**Computed mutational analysis of a nanobody against a viral cupin-domain protein**

The target was a Cupin 2 conserved barrel domain-containing protein from a Megaviridae environmental sample, and the sequence shown may be one domain of it. Cupins are named for their barrel fold, built from beta strands. The binder was a nanobody, a single antibody domain that reaches its target mainly through three loops, CDR1 to CDR3. All structures and all binding outcomes reported here were computed; none was measured.

Target sequence: MVGVALVKRGFIAQLHRHSEAENYYFIFGMGRMQVGDKVSVVTSPQKIKIAGNVPHAMTPLSSYVVLAYTFRKGPFSSIVYDYLDSKI

Starting nanobody sequence: QVQLVESGGRLVQTGGSLRLSCAASGDTSGTIAVGWFRQAPGKEREFVAAIILIGDITYYADSVAGRFTISRDNAKNTVALQMNSLKPEDTAIYYCAAVLGLEDDELRQYWGQGTQVTVSS

Predicted starting complex, target first:
């Protein structure tokens, strides 16, 4: 399953984790990305692999960030998101 | 391997309409998304609109929502931006951009050269 999201500057993709491994694809824009304890600046186009249960978040640095995301496991119907507090 | 060429930019009066076109050449078979961006003098490039080709999902910046429409013509490998109710603040160079996903899960981003839109009061 492929999902797409647009995140405006001033908003965030909240810190969370889930058991499923995930790929983030930065389609347009630039953002500050947390994956586990690592924080980095990501500029499109770029793929970010996120292992299962690793906390991750994204804060836009450009006016908008367009992401695609995939979970390599099927089926998708029962993904459970565990939202965490974040300071990025 | 992919070239994008914008066309349709010109001088138009406030309240007028323009249709921009982004023509793609080369191997476009893996296109994921096409977007329009604009840059006015002294300002950073800003997002205008995007279309995600799977499902034809569209996004618009708040400043253009309801006035601009992004669409595609699959047969001609073109993406258009219909701009209605134009305002002087829409004056900018408009760029199209495309992102392609290759079979090896590689992403490629391509940009056009830009087309000037000028909206007079």
């Amino acid at each position: 399953m492929v999902g797409v999201a647009l995140v405006k500057r001033g908003f965030i993709a909240q810190l969370h984790r889930h058991s499923e491994a995930e790929n983030y694809y930065f389609i347009f824009g630039m953002g500050r990305m947390q994956v586990g304890d690592k924080v980095s600046v990501v500029t499109s186009p770029q793929k970010i692999k996120i292992a299962g249960n690793v906390p991750h978040a994204m804060t836009p640095l450009s006016s908008y960030v367009v992401l695609a995301y995939t979970f390599r496991k099927g089926p998708f119907s029962s993904i459970v998101y565990d939202y965490l507090d974040s300071k990025i | 391997q992919v070239q994008l060429v914008e066309s349709g930019g010109r001088l138009v009066q406030t309240g007028g309409s323009l249709r921009l076109s982004c023509a793609a050449s080369g191997d476009t078979s893996g296109t994921i998304a096409v977007g329009w961006f604009r840059q006015a003098p002294g300002k950073e490039r800003e997002f205008v609109a995007a279309i995600i080709l799977i499902g034809d999902i569209t996004y618009y910046a708040d400043s253009v929502a309801g006035r601009f429409t992004i669409s595609r013509d699959n047969a001609k490998n073109t993406v258009a931006l219909q701009m209605n109710s134009l305002k002087p603040e829409d004056t900018a160079i408009y760029y199209c951009a495309a992102v392609l996903g290759l079979e090896d899960d590689e992403l490629r981003q391509y940009w056009g050269q830009g087309t000037q839109v000028t909206v007079s009061s």

Residues are numbered sequentially along each chain as shown, not by an antibody scheme.

The target site was formed mostly by strands. Val2, Val4, Ala5, Leu6, Ile27, Phe28 and Val66 gave it a largely nonpolar character, with Tyr25, Phe26 and Tyr64 adding aromatic rings. Lys8, Lys47 and Lys49 supplied positive charge, Gln46 was polar, and Ser44 and Pro45 lay in a loop. In the starting model, the binder's CDR2 residues Ile52 and Tyr59 met Val4, and Tyr59 also reached Leu6. CDR3 covered the region from Tyr25 to Phe28 and from Ser44 to Lys47. Framework residues Phe37 and Phe47 added nonpolar contact, while Glu44 and Asp62 formed salt bridges with the target's Arg9 and Lys8.

Each trial was compared with the reference, meaning the best design up to that point. The starting design was the first reference.

1. Trial 1 tested L53F in CDR2. The binder's Leu53 had no steady contact with the target. L53F binding outlook: likely positive, so by prediction the mutant became the reference. Phe53 made no steady target contact either. Elsewhere in the binder, Ile32 now met the target's Ile27 and Leu102 met Tyr25. Any benefit from the larger aromatic side chain was therefore probably indirect, and the contacts did not establish how it arose.

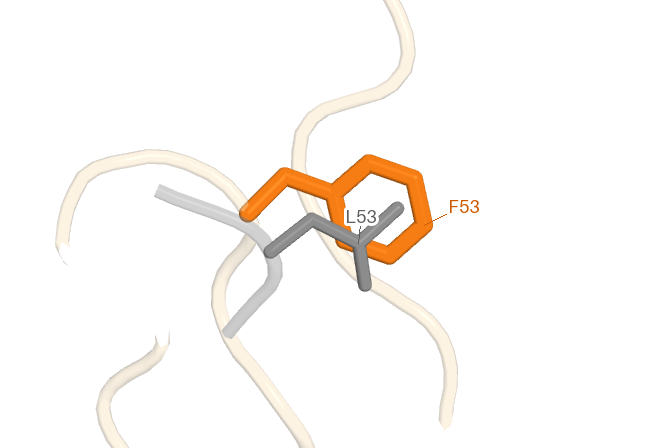
Close-up of L53F, with the old side chain in gray and the new one in orange; target residues are blue in these views, but none lies close enough to be drawn here. Throughout, dashed lines are the polar contacts of just the one model drawn; a bond that most other predictions lack is treated as absent in the text.

2. Trial 2 tested L107Y in CDR3. Leu107 made nonpolar contact with the target's Tyr25, Pro45 and Gln46. Affinity of the binder for the target following L107Y, with the running best as reference, was predicted to decrease, and the reference was kept. The position of Tyr107 was not modelled with confidence, so its contacts could not be described. One possible reason was the polar hydroxyl that Tyr brought to a place where Leu had offered only a nonpolar surface.

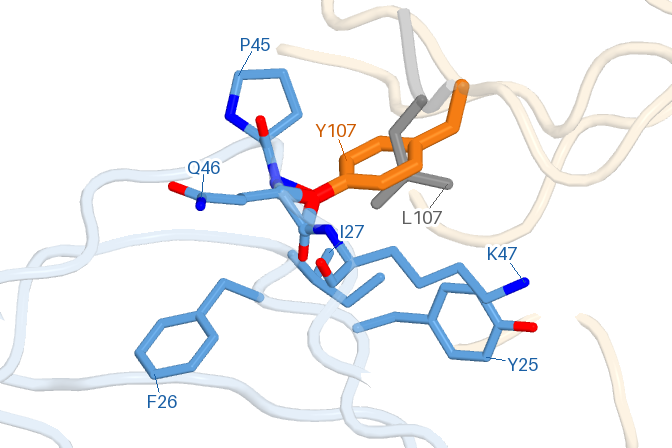
Close-up of L107Y with the target's Tyr25, Phe26, Ile27, Pro45, Gln46 and Lys47.

3. Trial 3 tested Q109R in CDR3. In the reference, Gln109 rested against the target's Pro45. There was reason to expect that Q109R would make binding to the target stronger, and the mutant became the reference. Arg109 kept the Pro45 contact and added hydrogen bonds to Ser44, including one to its backbone. The binder's Phe47 also gained contact with Val66, while Leu102 lost Tyr25. The new polar contacts were a possible source of the predicted gain, but this trial alone could not separate them from the other shifts.

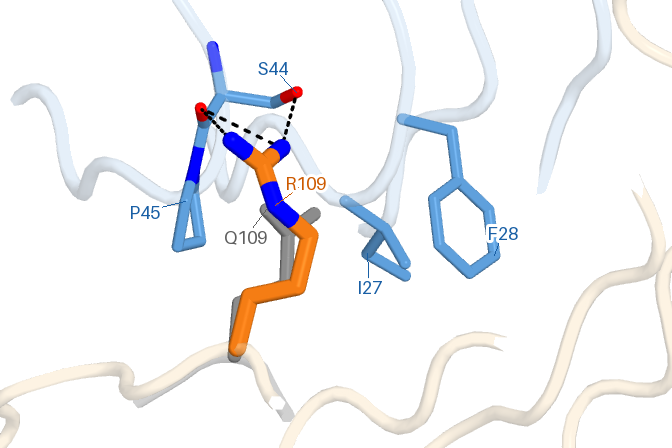
Close-up of Q109R with the target's Ile27, Phe28, Ser44 and Pro45.

4. Trial 4 combined I52V + Y59F, both in CDR2. Ile52 touched the target's Val4. Tyr59 lay against Val4, Ala5, Leu6 and Val66, and its side chain hydrogen-bonded to the backbone of Val4 and Ala5. Computed for I52V + Y59F: tighter binding to the target, and the double mutant became the reference. Val52 touched Ile27 as well as Val4. Phe59 kept all four nonpolar contacts but lost both hydrogen bonds, and the binder's Val99 gained contact with Pro45. A less polar side chain at position 59 may have suited this nonpolar patch, although the pair did not show which mutation mattered.

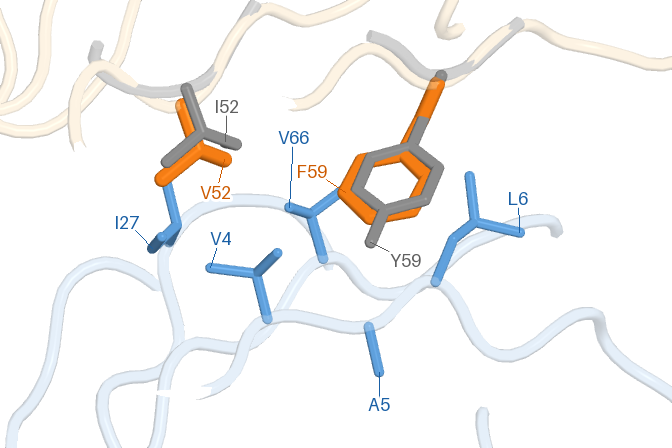
Close-up of I52V + Y59F with the target's Val4, Ala5, Leu6, Ile27 and Val66.

5. Trial 5 tested F59Y, which restored the earlier Tyr while leaving Val52 in place. Phe59 lay against the target's Val4, Ala5, Leu6 and Val66. F59Y binding outlook: likely negative, and the reference was kept. Tyr59 held the same nonpolar contacts and regained its hydrogen bonds to the backbone of Val4 and Ala5. This isolated position 59 and favored Phe there, at least beside Val52. The likely inference was that the two hydrogen bonds did not repay the cost of placing a polar hydroxyl against a nonpolar surface.

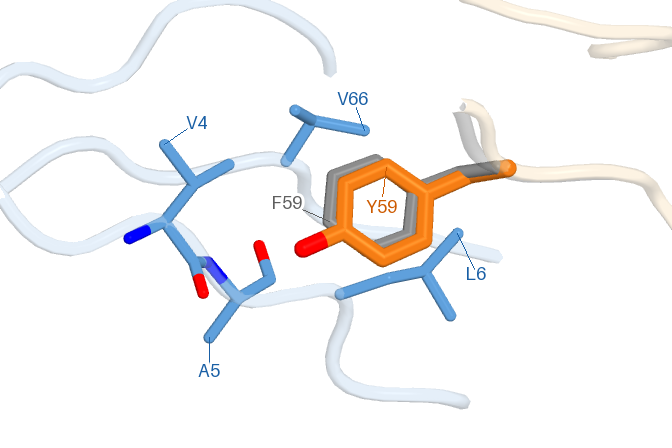
Close-up of F59Y with the target's Val4, Ala5, Leu6 and Val66.

6. Trial 6 tested I32L in CDR1. Ile32 touched the target's Ile27. Affinity of the binder for the target following I32L, with the running best as reference, was predicted to be maintained, and the reference was kept. Leu32 had no steady target contact. The two side chains are similar in size and polarity, and the lost contact with Ile27 probably contributed little to predicted binding.

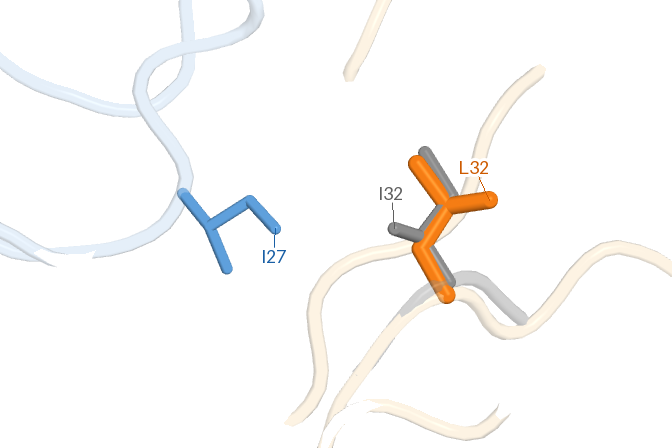
Close-up of I32L with the target's Ile27.

7. Trial 7 tested R109S in CDR3. Arg109 hydrogen-bonded to Ser44, including its backbone, and lay against Pro45. There was reason to expect that R109S would make binding to the target neither stronger nor weaker, and the reference was kept. The much smaller Ser109 retained only the Pro45 contact. The hydrogen bonds to Ser44 therefore appeared to add little to predicted binding, which weakened them as an explanation for the result of Q109R.

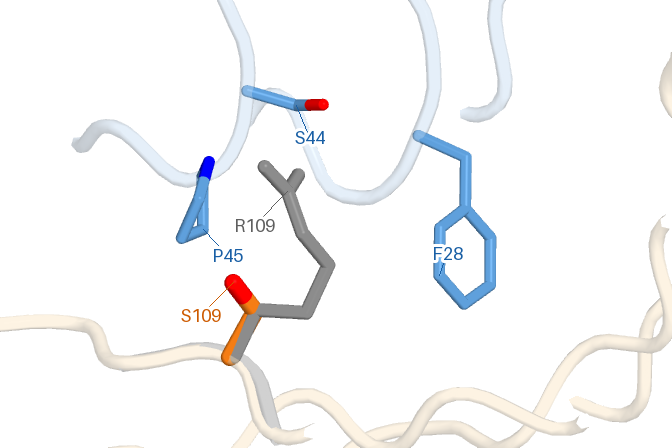
Close-up of R109S with the target's Phe28, Ser44 and Pro45.

8. Trial 8 combined G35S + A97S, in CDR1 and CDR3 respectively. Gly35 and Ala97 each made only slight contact with the target's Phe28. Computed for G35S + A97S: far weaker binding to the target, and the reference was kept. Neither Ser held a steady target contact. The binder's Ala50 and Val99 lost Phe28, while Phe47 gained it. Arg109 exchanged its hydrogen bond to the backbone of Ser44 for one to the backbone of Ile27. Added polar bulk near the Phe28 ring was a plausible cause, but the two mutations could not be judged separately.

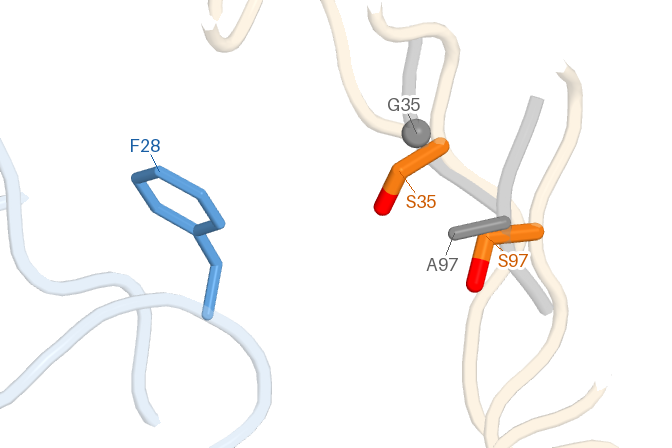
Close-up of G35S + A97S with the target's Phe28.

9. Trial 9 tested G35D alone in CDR1. Gly35 lay at the edge of contact with the target's Phe28. G35D binding outlook: likely strongly negative, and the reference was kept. Asp35 was not placed with confidence, so no new contacts could be assigned. The probable difficulty was a charged side chain introduced beside an aromatic ring, where Gly had none.

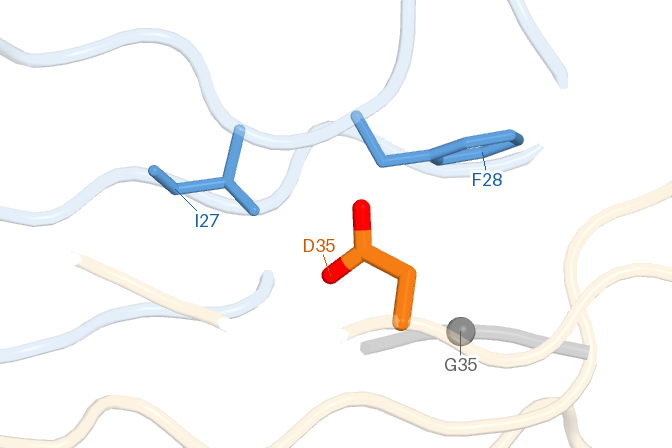
Close-up of G35D with the target's Ile27 and Phe28.

10. Trial 10 tested R108E in CDR3. Arg108 made only marginal contact with the target's Pro45. Affinity of the binder for the target following R108E, with the running best as reference, was predicted to be maintained, and the reference was kept. Glu108 made the same marginal contact. Even a reversal of charge appeared to matter little here, probably because the side chain had no close charged partner on the target.

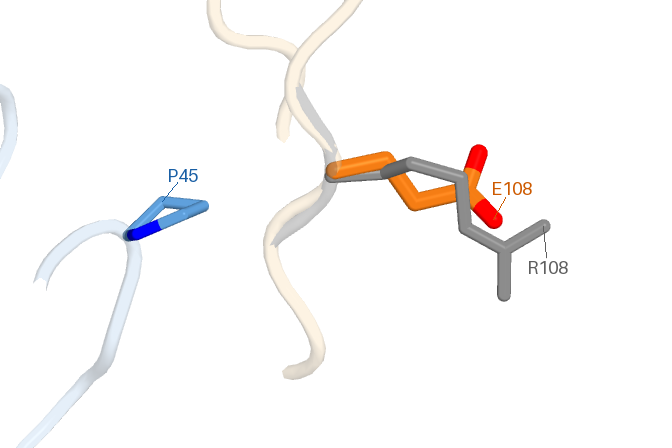
Close-up of R108E with the target's Pro45.

11. Trial 11 tested D105N in CDR3. Asp105 touched the target's Lys47 and formed a salt bridge with it. There was reason to expect that D105N would make binding to the target neither stronger nor weaker, and the reference was kept. The uncharged Asn105 lost the salt bridge and only grazed Lys47. The charge pair thus seemed to contribute little to predicted affinity, perhaps because its attraction was offset by the cost of removing water from both charges.

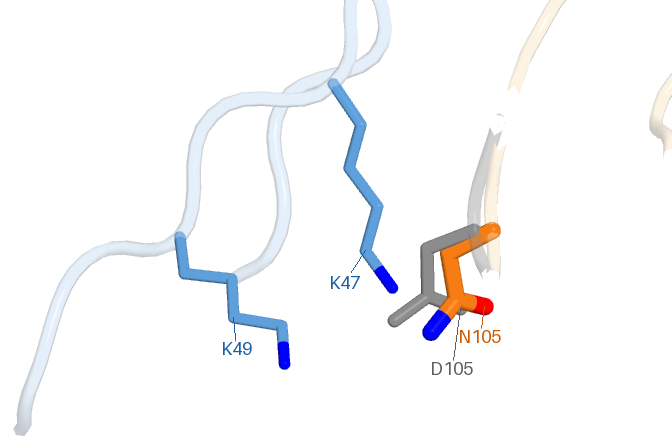
Close-up of D105N with the target's Lys47 and Lys49.

12. Trial 12 tested R109F in CDR3. Arg109 hydrogen-bonded to Ser44, including its backbone, and rested against Pro45. Computed for R109F: far weaker binding to the target, and the reference was kept. Phe109 touched Phe28 and Pro45, but the hydrogen bonds were gone and the binder's Val99 lost Pro45. Since Ser109 had also lacked those bonds without a predicted penalty, their loss was not a sufficient explanation. A large nonpolar ring was probably a poor fit at a position where polar side chains had been accepted.

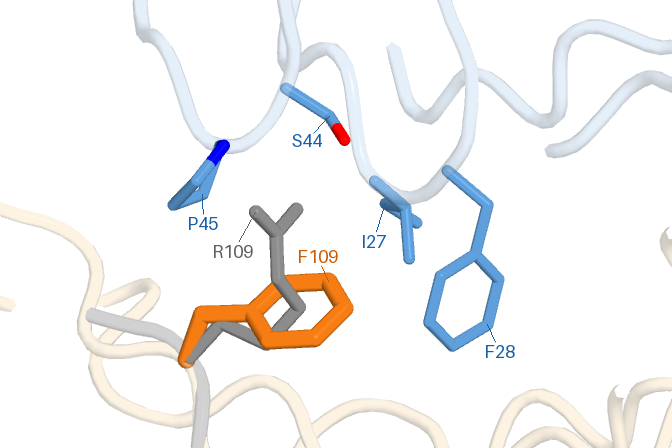
Close-up of R109F with the target's Ile27, Phe28, Ser44 and Pro45.

13. Trial 13 combined F59I in CDR2 + L107F in CDR3. Phe59 lay against the target's Val4, Ala5, Leu6 and Val66, and Leu107 against Tyr25, Pro45 and Gln46. F59I + L107F binding outlook: likely negative, and the reference was kept. Ile59 lost Val66, whereas Phe107 kept its contacts and added Lys47. Ile57 gained Val2, and Ala97 and Arg109 gained Phe28. Ala50 lost Phe28, Ala61 lost Tyr64, and the backbone hydrogen bond from Asp62 to Tyr64 disappeared. Reduced coverage by the smaller Ile59 was a possible reason, but the pair left the responsibility unresolved.

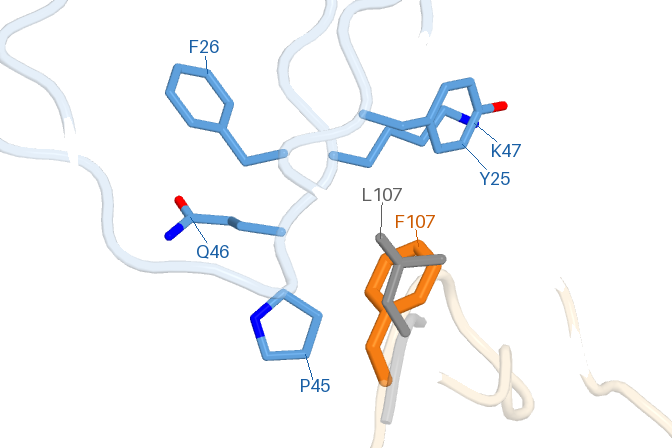
Close-up of L107F, from the pair with F59I, with the target's Tyr25, Phe26, Pro45, Gln46 and Lys47.

14. Trial 14 combined V52L in CDR2 + L107F in CDR3. Val52 touched the target's Val4 and Ile27, and Leu107 touched Tyr25, Pro45 and Gln46. Affinity of the binder for the target following V52L + L107F, with the running best as reference, was predicted to be maintained, and the reference was kept. Leu52 exchanged Ile27 for Val66, and Phe107 added Lys47. Ala33 gained Phe28 as Ile32 lost Ile27. Both replacements stayed nonpolar, which probably helped the pair to be tolerated, though opposing effects could have cancelled.

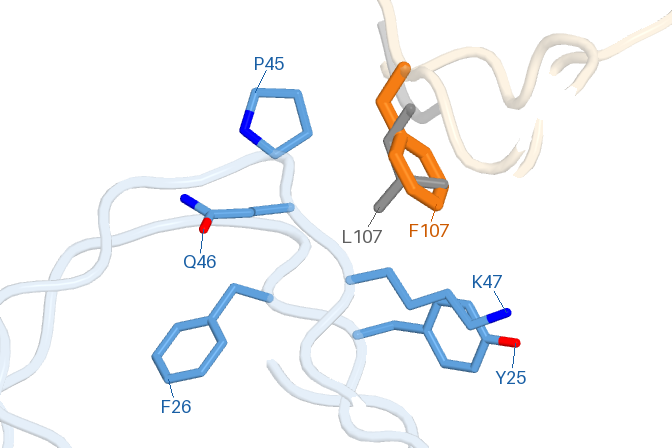
Close-up of L107F, from the pair with V52L, with the target's Tyr25, Phe26, Pro45, Gln46 and Lys47.

15. Trial 15 tested F59I alone. Phe59 lay against the target's Val4, Ala5, Leu6 and Val66. There was reason to expect that F59I would make binding to the target weaker, and the reference was kept. Ile59 again lost Val66. Phe37 gained Tyr64, Ile57 gained Val2 and Ala97 gained Phe28, while Ile32 lost Ile27, Ala50 lost Phe28 and Ala61 lost Tyr64. The smaller, non-aromatic side chain probably covered the patch less well. F59I was thus unfavorable without L107F.

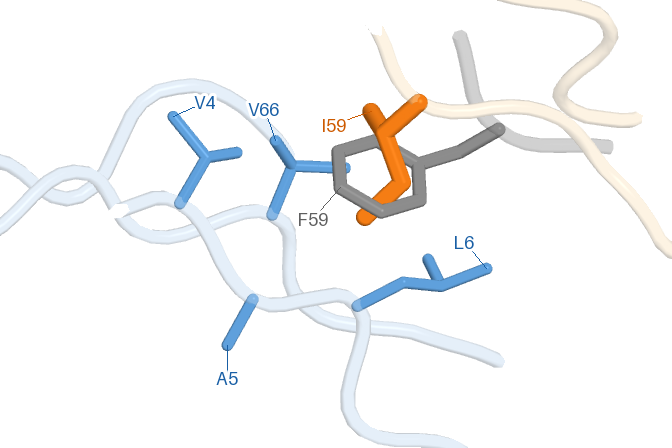
Close-up of F59I with the target's Val4, Ala5, Leu6 and Val66.

16. Trial 16 tested I57S in CDR2. Ile57 touched the target's Val4. Computed for I57S: unaltered binding to the target, and the reference was kept. Ser57 still touched Val4 despite being smaller and more polar, so this position probably carried little of the predicted affinity.

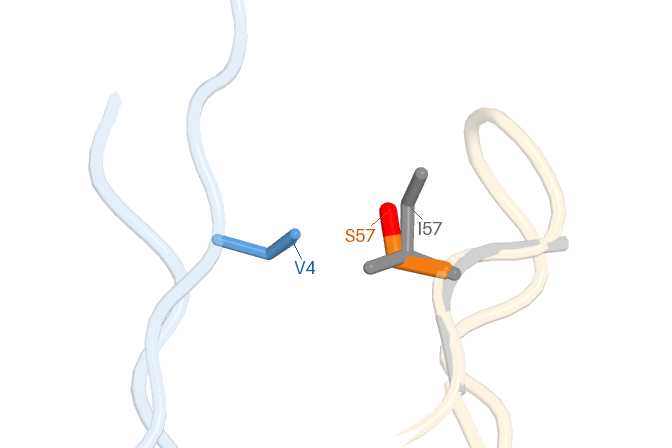
Close-up of I57S with the target's Val4.

17. Trial 17 tested G35R in CDR1. Gly35 made slight contact with the target's Phe28. G35R binding outlook: likely strongly negative, and the reference was kept. Arg35 had no confidently modelled position. Asp and Arg carry opposite charges, yet both were predicted to be highly unfavorable here, so the likely problem was a sizeable polar side chain of either sign.

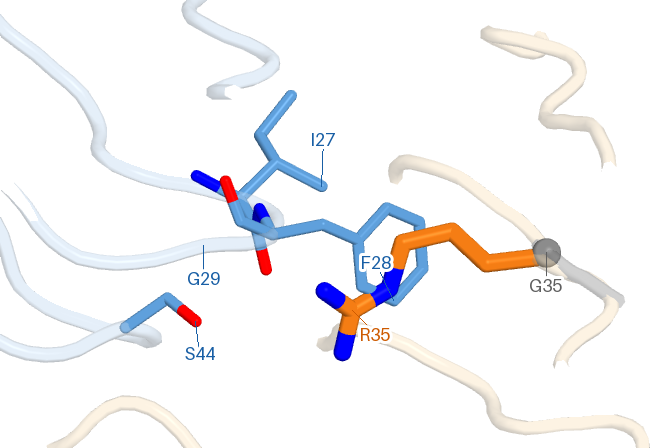
Close-up of G35R, with the variant laid onto the earlier design's pose, and the target's Ile27, Phe28, Gly29 and Ser44.

The best design overall was the one reached in trial 4, carrying L53F, Q109R, I52V and Y59F. It was predicted to bind far better than the starting design, with moderate confidence in its modelled interface.

Final nanobody sequence: QVQLVESGGRLVQTGGSLRLSCAASGDTSGTIAVGWFRQAPGKEREFVAAIVFIGDITFYADSVAGRFTISRDNAKNTVALQMNSLKPEDTAIYYCAAVLGLEDDELRRYWGQGTQVTVSS

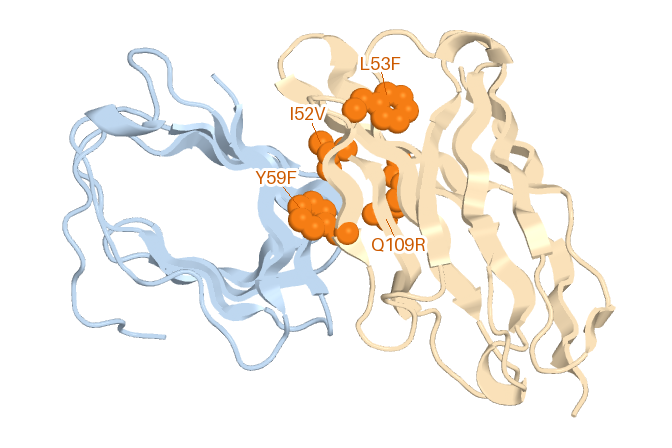
The whole final complex, with the target in pale blue, the binder in pale orange and the side chains that differ from the start as orange spheres.

**What this target wants from a binder**

The predictions favored a nonpolar CDR2 surface against Val4, Ala5, Leu6 and Val66. Position 59 was its clearest anchor: Phe was preferred to both Tyr, which added hydrogen bonds, and Ile, which covered less. Position 52 accepted aliphatic side chains, but was changed only in combination. Phe at position 53 was favored without direct contact.

Beside Phe28, the predictions favored keeping Gly35; Asp and Arg were strongly disfavored, and Ser was too when paired with A97S. At position 107, near Tyr25 and Pro45, nonpolar Leu was preferred to Tyr, and Phe appeared tolerable in one pair. Position 109 suited polar side chains, with Arg and Ser about equal and a bulky Phe best avoided.

Positions 32, 57, 105 and 108 tolerated the single changes tried, so they may offer room for other design goals. Phe37, Phe47, Asp62 and Val99 also contacted the target in the final model, but were never varied, so their importance remained untested. Overall, the predictions favored close nonpolar coverage over added hydrogen bonds or salt bridges.